# Redesigning a minibinder for receptor-transporting protein 2

The target is receptor-transporting protein 2 from Passeriformes.

Target sequence: MVTATSTAPGGTMMSWQDIFKEKLAEMHVTEQWTLQEDDTLRVKALSPHWKEFVQRCALGRFQCSQCCHKWTSAKVLILFHMRQCPGWGIIRMRVFRQECRRCPNPQLEYPEFSLETVERILHNLMDVVGPGDCKEELR

Starting binder: MLEELEKRYKKVYKLMSNKKEAEIFKYVFEKFKKILEGGSSSSVKLRFSIGDEDFYFEVDPFSSDKPDIAFEFLKELINKVYDKLNQ

In silico complex, binder last:
């Protein structure tokens, strides 16, 4: 089970950053990359020299913190903005939350992901920025 | 792999007593089986409930991870239905 965030309340067993470091090593990536969660990111709002990767159909599991209702969604949106420089790179990530559809005043809930889901997403992300170099920007 | 997933599906399906939920479960499995066998080029958008849990699926037909997402979703669904039957 993965609750991947450096800022998520409630703690985690493994973070997105932990899994990311392992993925970079597995792929023999030599550049120094950092992954930061940034809830201010918006789709198609890129600064100069940044690239965008949007994962639209991530499978996430939710439980409402108020009524304990559960839902499973393969519609989770994760937004990545990446900047690659010689020898280093930075990735900013936003995991979009969802609200309970049963509560009258729902809170936005953070999804729980399986390790397999996180690994697949990060692999796809590094394919976009890695040896193939972005063949096409997502705009 | 799809063969092992289908085995689990069939075992769970046989145990279901709620006819409406069983029909939903069968419909979803058969639709996703076609995706995994490479026979579907249409988008898939589903919203359904089994027990007290809601399930949402929407994927672009041209997405390169459509089979991976479909497999992950189907596996999760089968596991959750199985767990519900054992409560």

Every structure and binding effect here is a computed prediction, not a measurement.

## Design 1

With S63N/K80T, predicted affinity improves over the starting binder, making this the running best. The binder's loop residue Asn63 now grazes target Arg56 and Cys57, while helix 3 residue Thr80 gives up the lysine's hydrogen bond to target Thr72. Binder Asp52 gains a salt bridge to target Arg102. Neither swap can be credited alone.

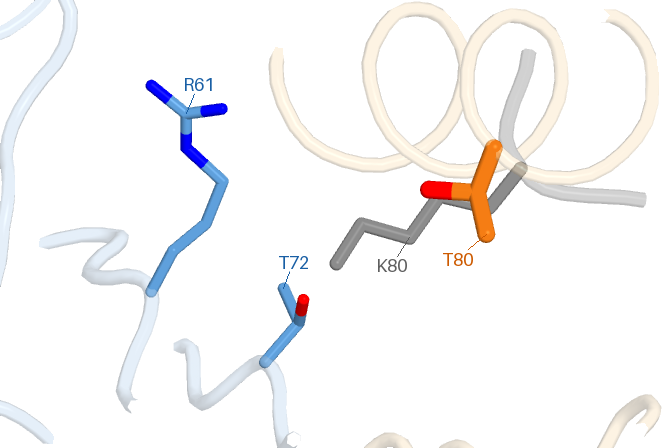
K80T near target Arg61 and Thr72, with the old side chain gray, the new orange and target residues blue. Each close-up shows one of several predicted models, with close polar atoms joined by dashes; the description keeps to bonds found in a majority of the models.

## Design 2

For F57L/E72Q, the result is a large predicted loss against the running best. In binder strand 2, Leu57 still meets target Ala74. In helix 3, neutral Gln72 loses the glutamate's salt bridge to target Arg120 and hydrogen bond to Thr117, the likelier cause.

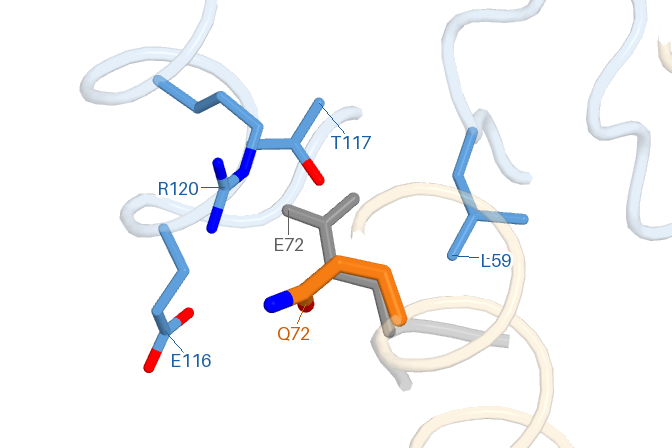
E72Q with target Leu59, Glu116, Thr117 and Arg120.

## Design 3

Once F55L/E76D is introduced, binding is expected to fall far below the running best. Binder Phe55 lay against target Thr72, and Glu76, in helix 3, paired with target Arg61. Both side chains shrink, but the complex is too uncertain to show which matters.

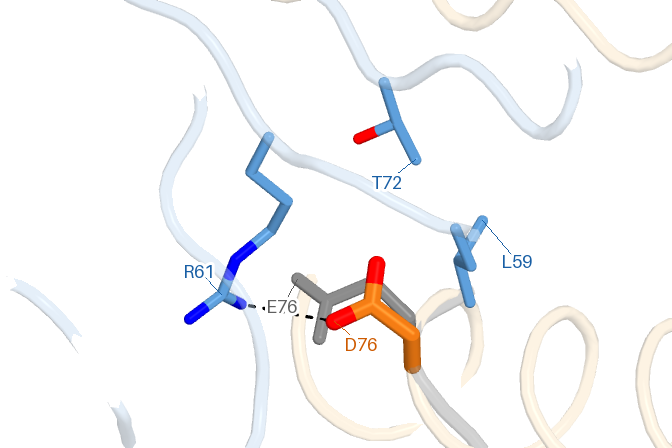
E76D with target Leu59, Arg61 and Thr72.

## Design 4

E53M/E58R/K75P is a severe predicted regression, with no reliable placement of the binder. Binder Glu53 rested on target Lys70, Glu58 paired with target Lys75, and the binder's own Lys75 with target Glu116. Arg58 would face a like charge, and proline could disrupt helix 3.

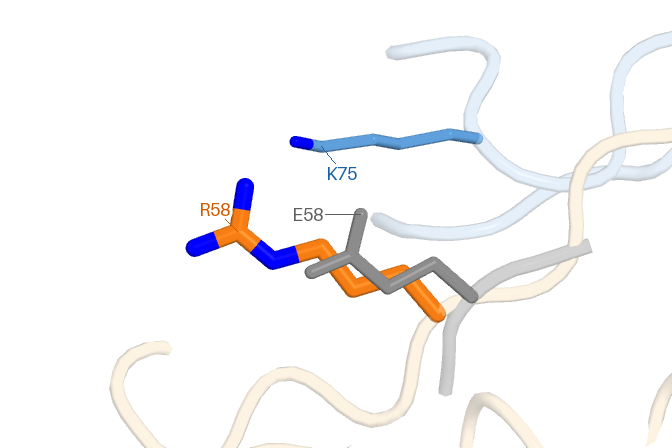
E58R beside target Lys75.

## Design 5

Under F55Q/F73E/E76Y, modelled affinity drops sharply and the docking becomes uncertain. Binder Phe55 contacted target Thr72, Phe73 skimmed Leu59 and Ala74, and Glu76 paired with Arg61. Making both phenylalanines polar may undermine the hydrophobic packing between the binder's sheet and helix.

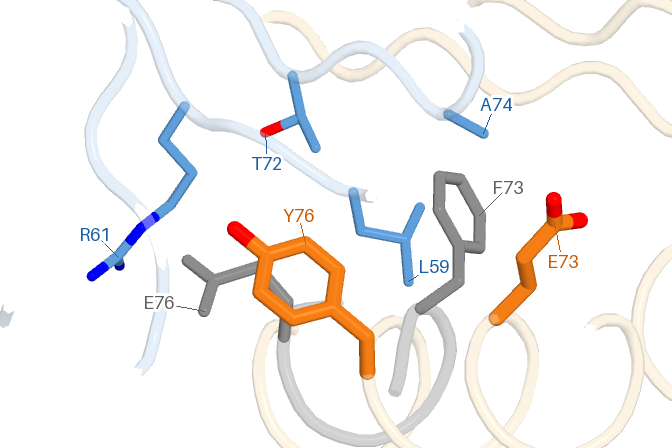
E76Y and F73E with target Leu59, Arg61, Thr72 and Ala74.

## Design 6

The prediction for D68Y/E76Y is a loss relative to the running best. Binder Tyr68 keeps the contact with target Arg120, and Tyr76 lies against Arg61 and Thr72 without the salt bridge. Removing two acids beside arginines plausibly costs more than the rings return.

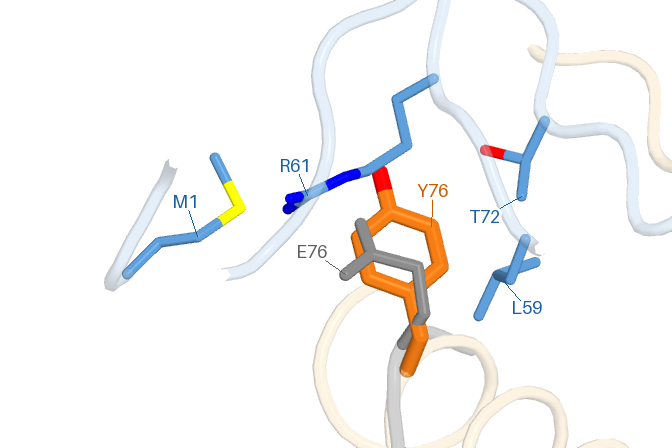
E76Y with target Leu59, Arg61 and Thr72.

## Design 7

With D54H/N63Q/K75M, binding is expected to decrease steeply, and no dependable complex emerges. Binder Asp54 paired its backbone with target Lys70 and Thr72, hydrogen-bonded to His69 and formed a salt bridge with Arg102. Histidine cannot supply that negative charge, nor Met75 the positive one facing target Glu116. The loop swap's share is unclear.

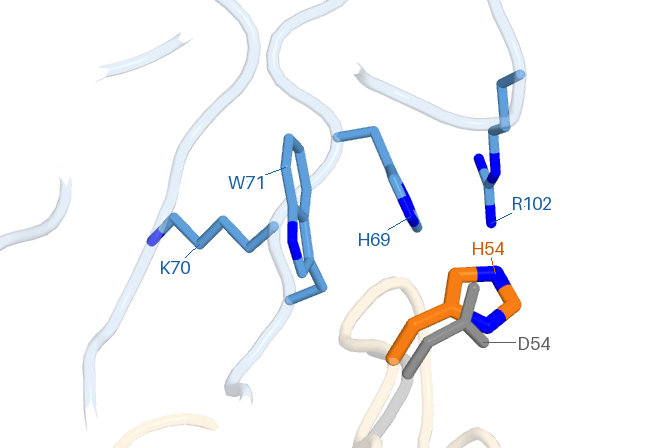
D54H with target His69, Lys70, Trp71 and Arg102.

## Design 8

D65Y/E76R marks a large computed step back. Binder Asp65, in helix 3, hydrogen-bonded to target Gln55 and Asn124 and paired with Arg120; tyrosine only brushes Phe53 and Asn124. Arg76 brings a like charge toward target Arg61, and binder Asp52 loses its salt bridge. Both swaps look ill suited to this basic surface.

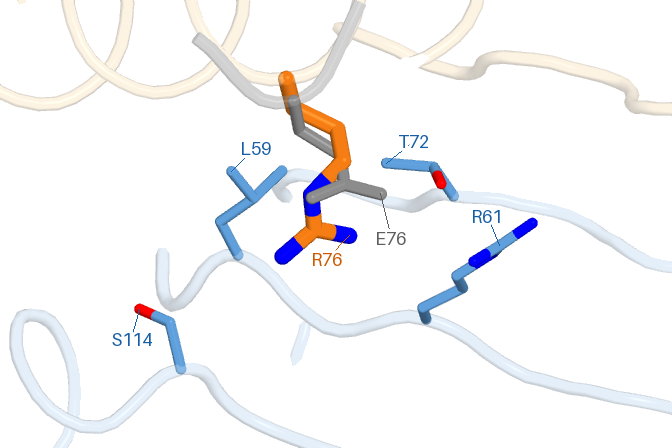
E76R with target Leu59, Arg61, Thr72 and Ser114.

## Design 9

R47E/E53S/E76S leaves predicted affinity diminished. In binder strand 1, Glu47 turns a like-charge encounter with target Arg101 into a salt bridge. However, Ser53 scarcely reaches target Lys70, Ser76 scarcely reaches Arg61, and binder Asp52 loses its pairing with Arg102. These losses may mask any benefit from Glu47.

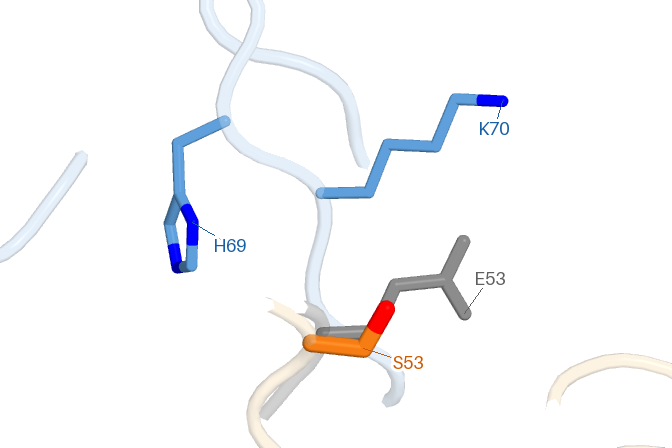
E53S with target His69 and Lys70.

## Design 10

For N63S/D65S/D68S, the modelled outcome is a heavy loss. Binder residues 63 and 65 lose contact with the target, and Ser68 only grazes target Arg120. With Asp65's hydrogen bonds and salt bridge gone again, this acidic stretch of helix 3 looks like an anchor.

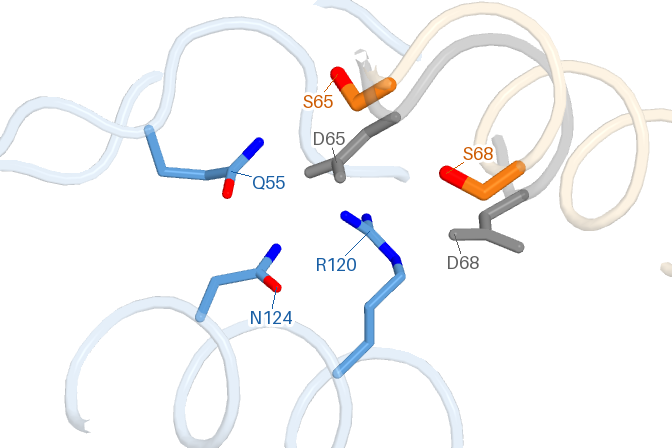
D65S and D68S with target Gln55, Arg120 and Asn124.

## Design 11

Given R47W/E72T, binding is expected to weaken greatly. Binder Trp47 removes the like charge near target Arg101 but finds no lasting contact. Thr72 in the binder meets target Leu59 instead of Thr117 and Arg120, and binder Asp65 loses its hydrogen bond to Gln55. As in design 2, the long acidic side chain seems to be missed.

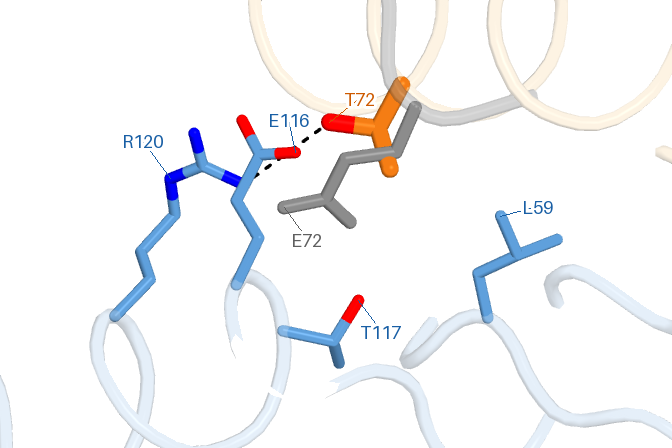
E72T with target Leu59, Glu116, Thr117 and Arg120.

## Design 12

K45S/N63S/F71E is a predicted regression from the running best. Binder position 45 stays clear of the target, and Ser63 gives up the light touch on target Arg56 and Cys57. Glu71 replaces a noncontacting helix 3 ring with a charge near target Glu116, probably a repulsive one. Binder Asp52 also loses its salt bridge.

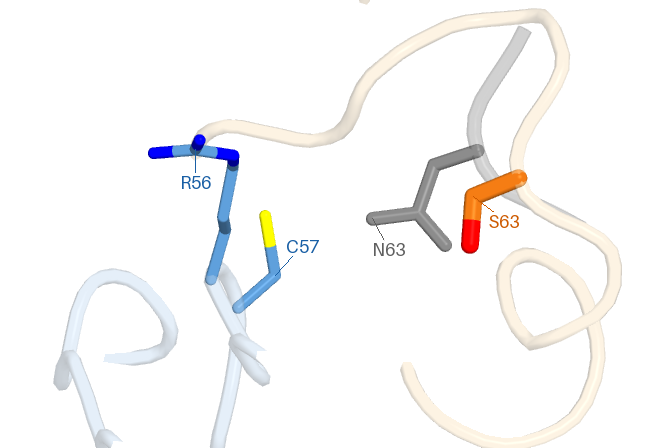
N63S near target Arg56 and Cys57.

## Design 13

With E53H/I69V/V81I, predicted affinity improves, and this becomes the running best. Where the glutamate met only target Lys70, binder His53 also contacts Trp71 and hydrogen-bonds to Thr72, restoring interactions seen in the starting design. In helix 3, Val69 eases off target Cys57 and Ile81 stays outside the interface. The histidine, a flat ring able to hydrogen-bond, is the plausible contributor, though it is not tested alone.

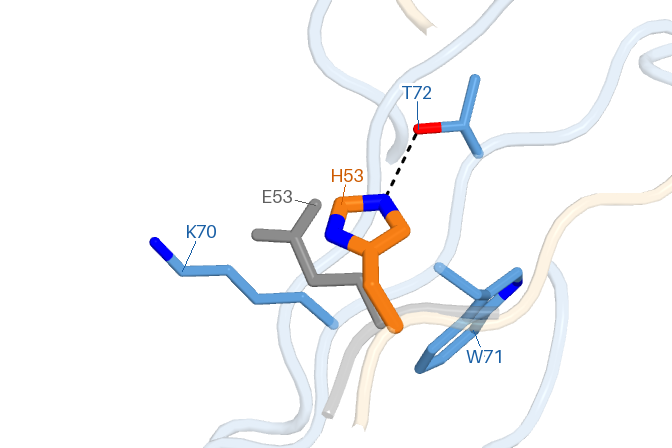
E53H with target Lys70, Trp71 and Thr72.

## Design 14

For M1Q/E37L/E76A, predicted binding is roughly on a par with the running best, which stays in place. Binder positions 1 and 37 make no steady contact before or after. Ala76 loses the salt bridge to target Arg61 and only skims Leu59 and Thr72. That bridge appears dispensable here, so its loss alone may not explain earlier setbacks.

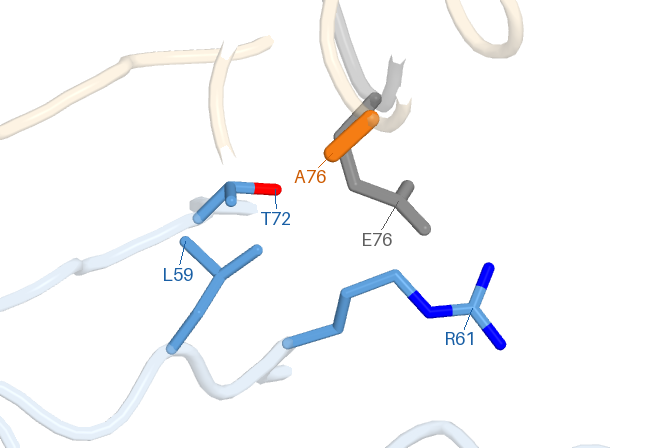
E76A with target Leu59, Arg61 and Thr72.

## Design 15

Once F73W/E76D is made, binding is expected to drop far below the running best. Binder Trp73 presses more fully on target Leu59 and Ala74, while Asp76 keeps the Arg61 salt bridge and adds a hydrogen bond to Thr72. Yet binder Asp65 loses target Arg120 and Asn124, and Val59 loses Cys57. The larger ring may wedge the interface apart.

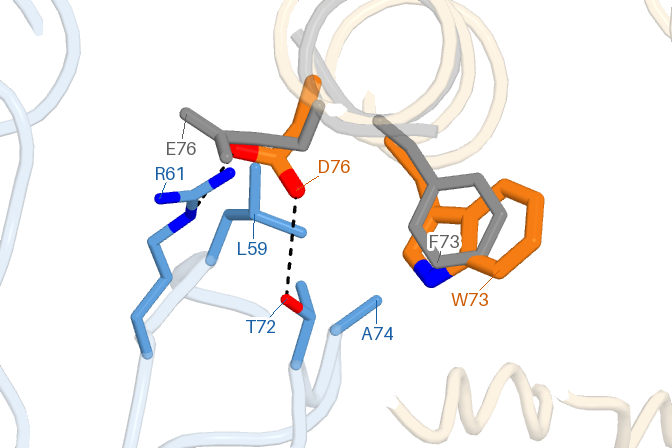
E76D and F73W with target Leu59, Arg61, Thr72 and Ala74.

## Design 16

F71L/E76R registers a predicted decline. Binder Leu71 no longer grazes target Glu116, and Arg76 keeps contact with Leu59 but not Arg61. Binder Glu72 trades its packing against target Thr117 for Leu59 and a hydrogen bond to Ser114, while binder Lys75 loses its Glu116 bridge. Helix 3 seems to settle less favorably.

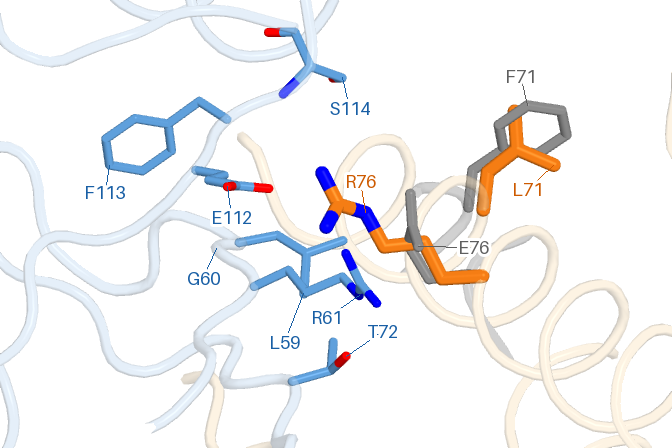
E76R and F71L with target Leu59, Arg61, Glu112, Phe113 and Ser114.

## Design 17

Under Y56F/K75L, modelled affinity falls below the running best. Binder Phe56 preserves the tyrosine's contacts with target Trp71, Ser73 and Arg101 and its backbone bonds to Thr72 and Ala74. Leu75 forfeits the salt bridge to target Glu116, the more visible explanation, although the missing hydroxyl could matter too.

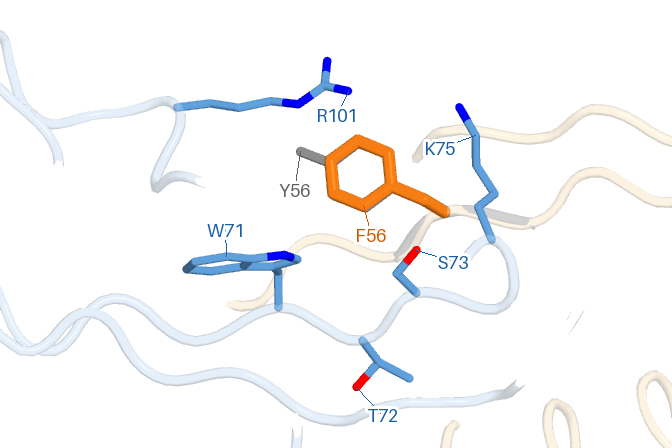
Y56F with target Trp71, Thr72, Ser73, Lys75 and Arg101.

## What the target wants

The best overall is design 13, carrying E53H/S63N/I69V/K80T/V81I. It is predicted to bind far better than the start, with a confidently modelled interface.

Final binder: MLEELEKRYKKVYKLMSNKKEAEIFKYVFEKFKKILEGGSSSSVKLRFSIGDHDFYFEVDPFNSDKPDVAFEFLKELINTIYDKLNQ

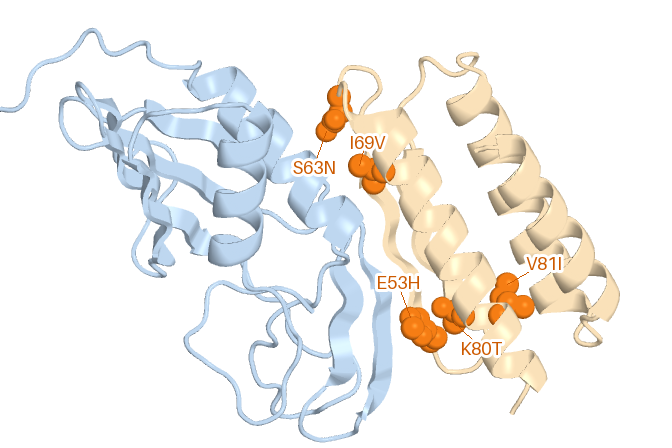
The final complex, with the target pale blue, the binder pale orange and side chains changed from the start as orange spheres.

The predictions favor a binder strand that pairs with the target backbone from Lys70 to Ala74. Along it, they favor histidine at binder position 53, aromatic rings at 55 to 57, and acids at 52 and 54 for target Arg102 and at 58 for target Lys75.

On helix 3, they favor binder Asp65, Asp68 and Glu72 around target Arg120, with binder Lys75 answering target Glu116. Position 76 accepts glutamate or alanine, whereas designs with arginine, tyrosine, aspartate or serine there fare worse, always alongside other swaps.

Since every design combines swaps, these assignments remain inferences. The predictions argue against stripping the acids around target Arg120, placing like charges face to face, putting proline in helix 3, or replacing binder Phe73 with something charged or bulkier.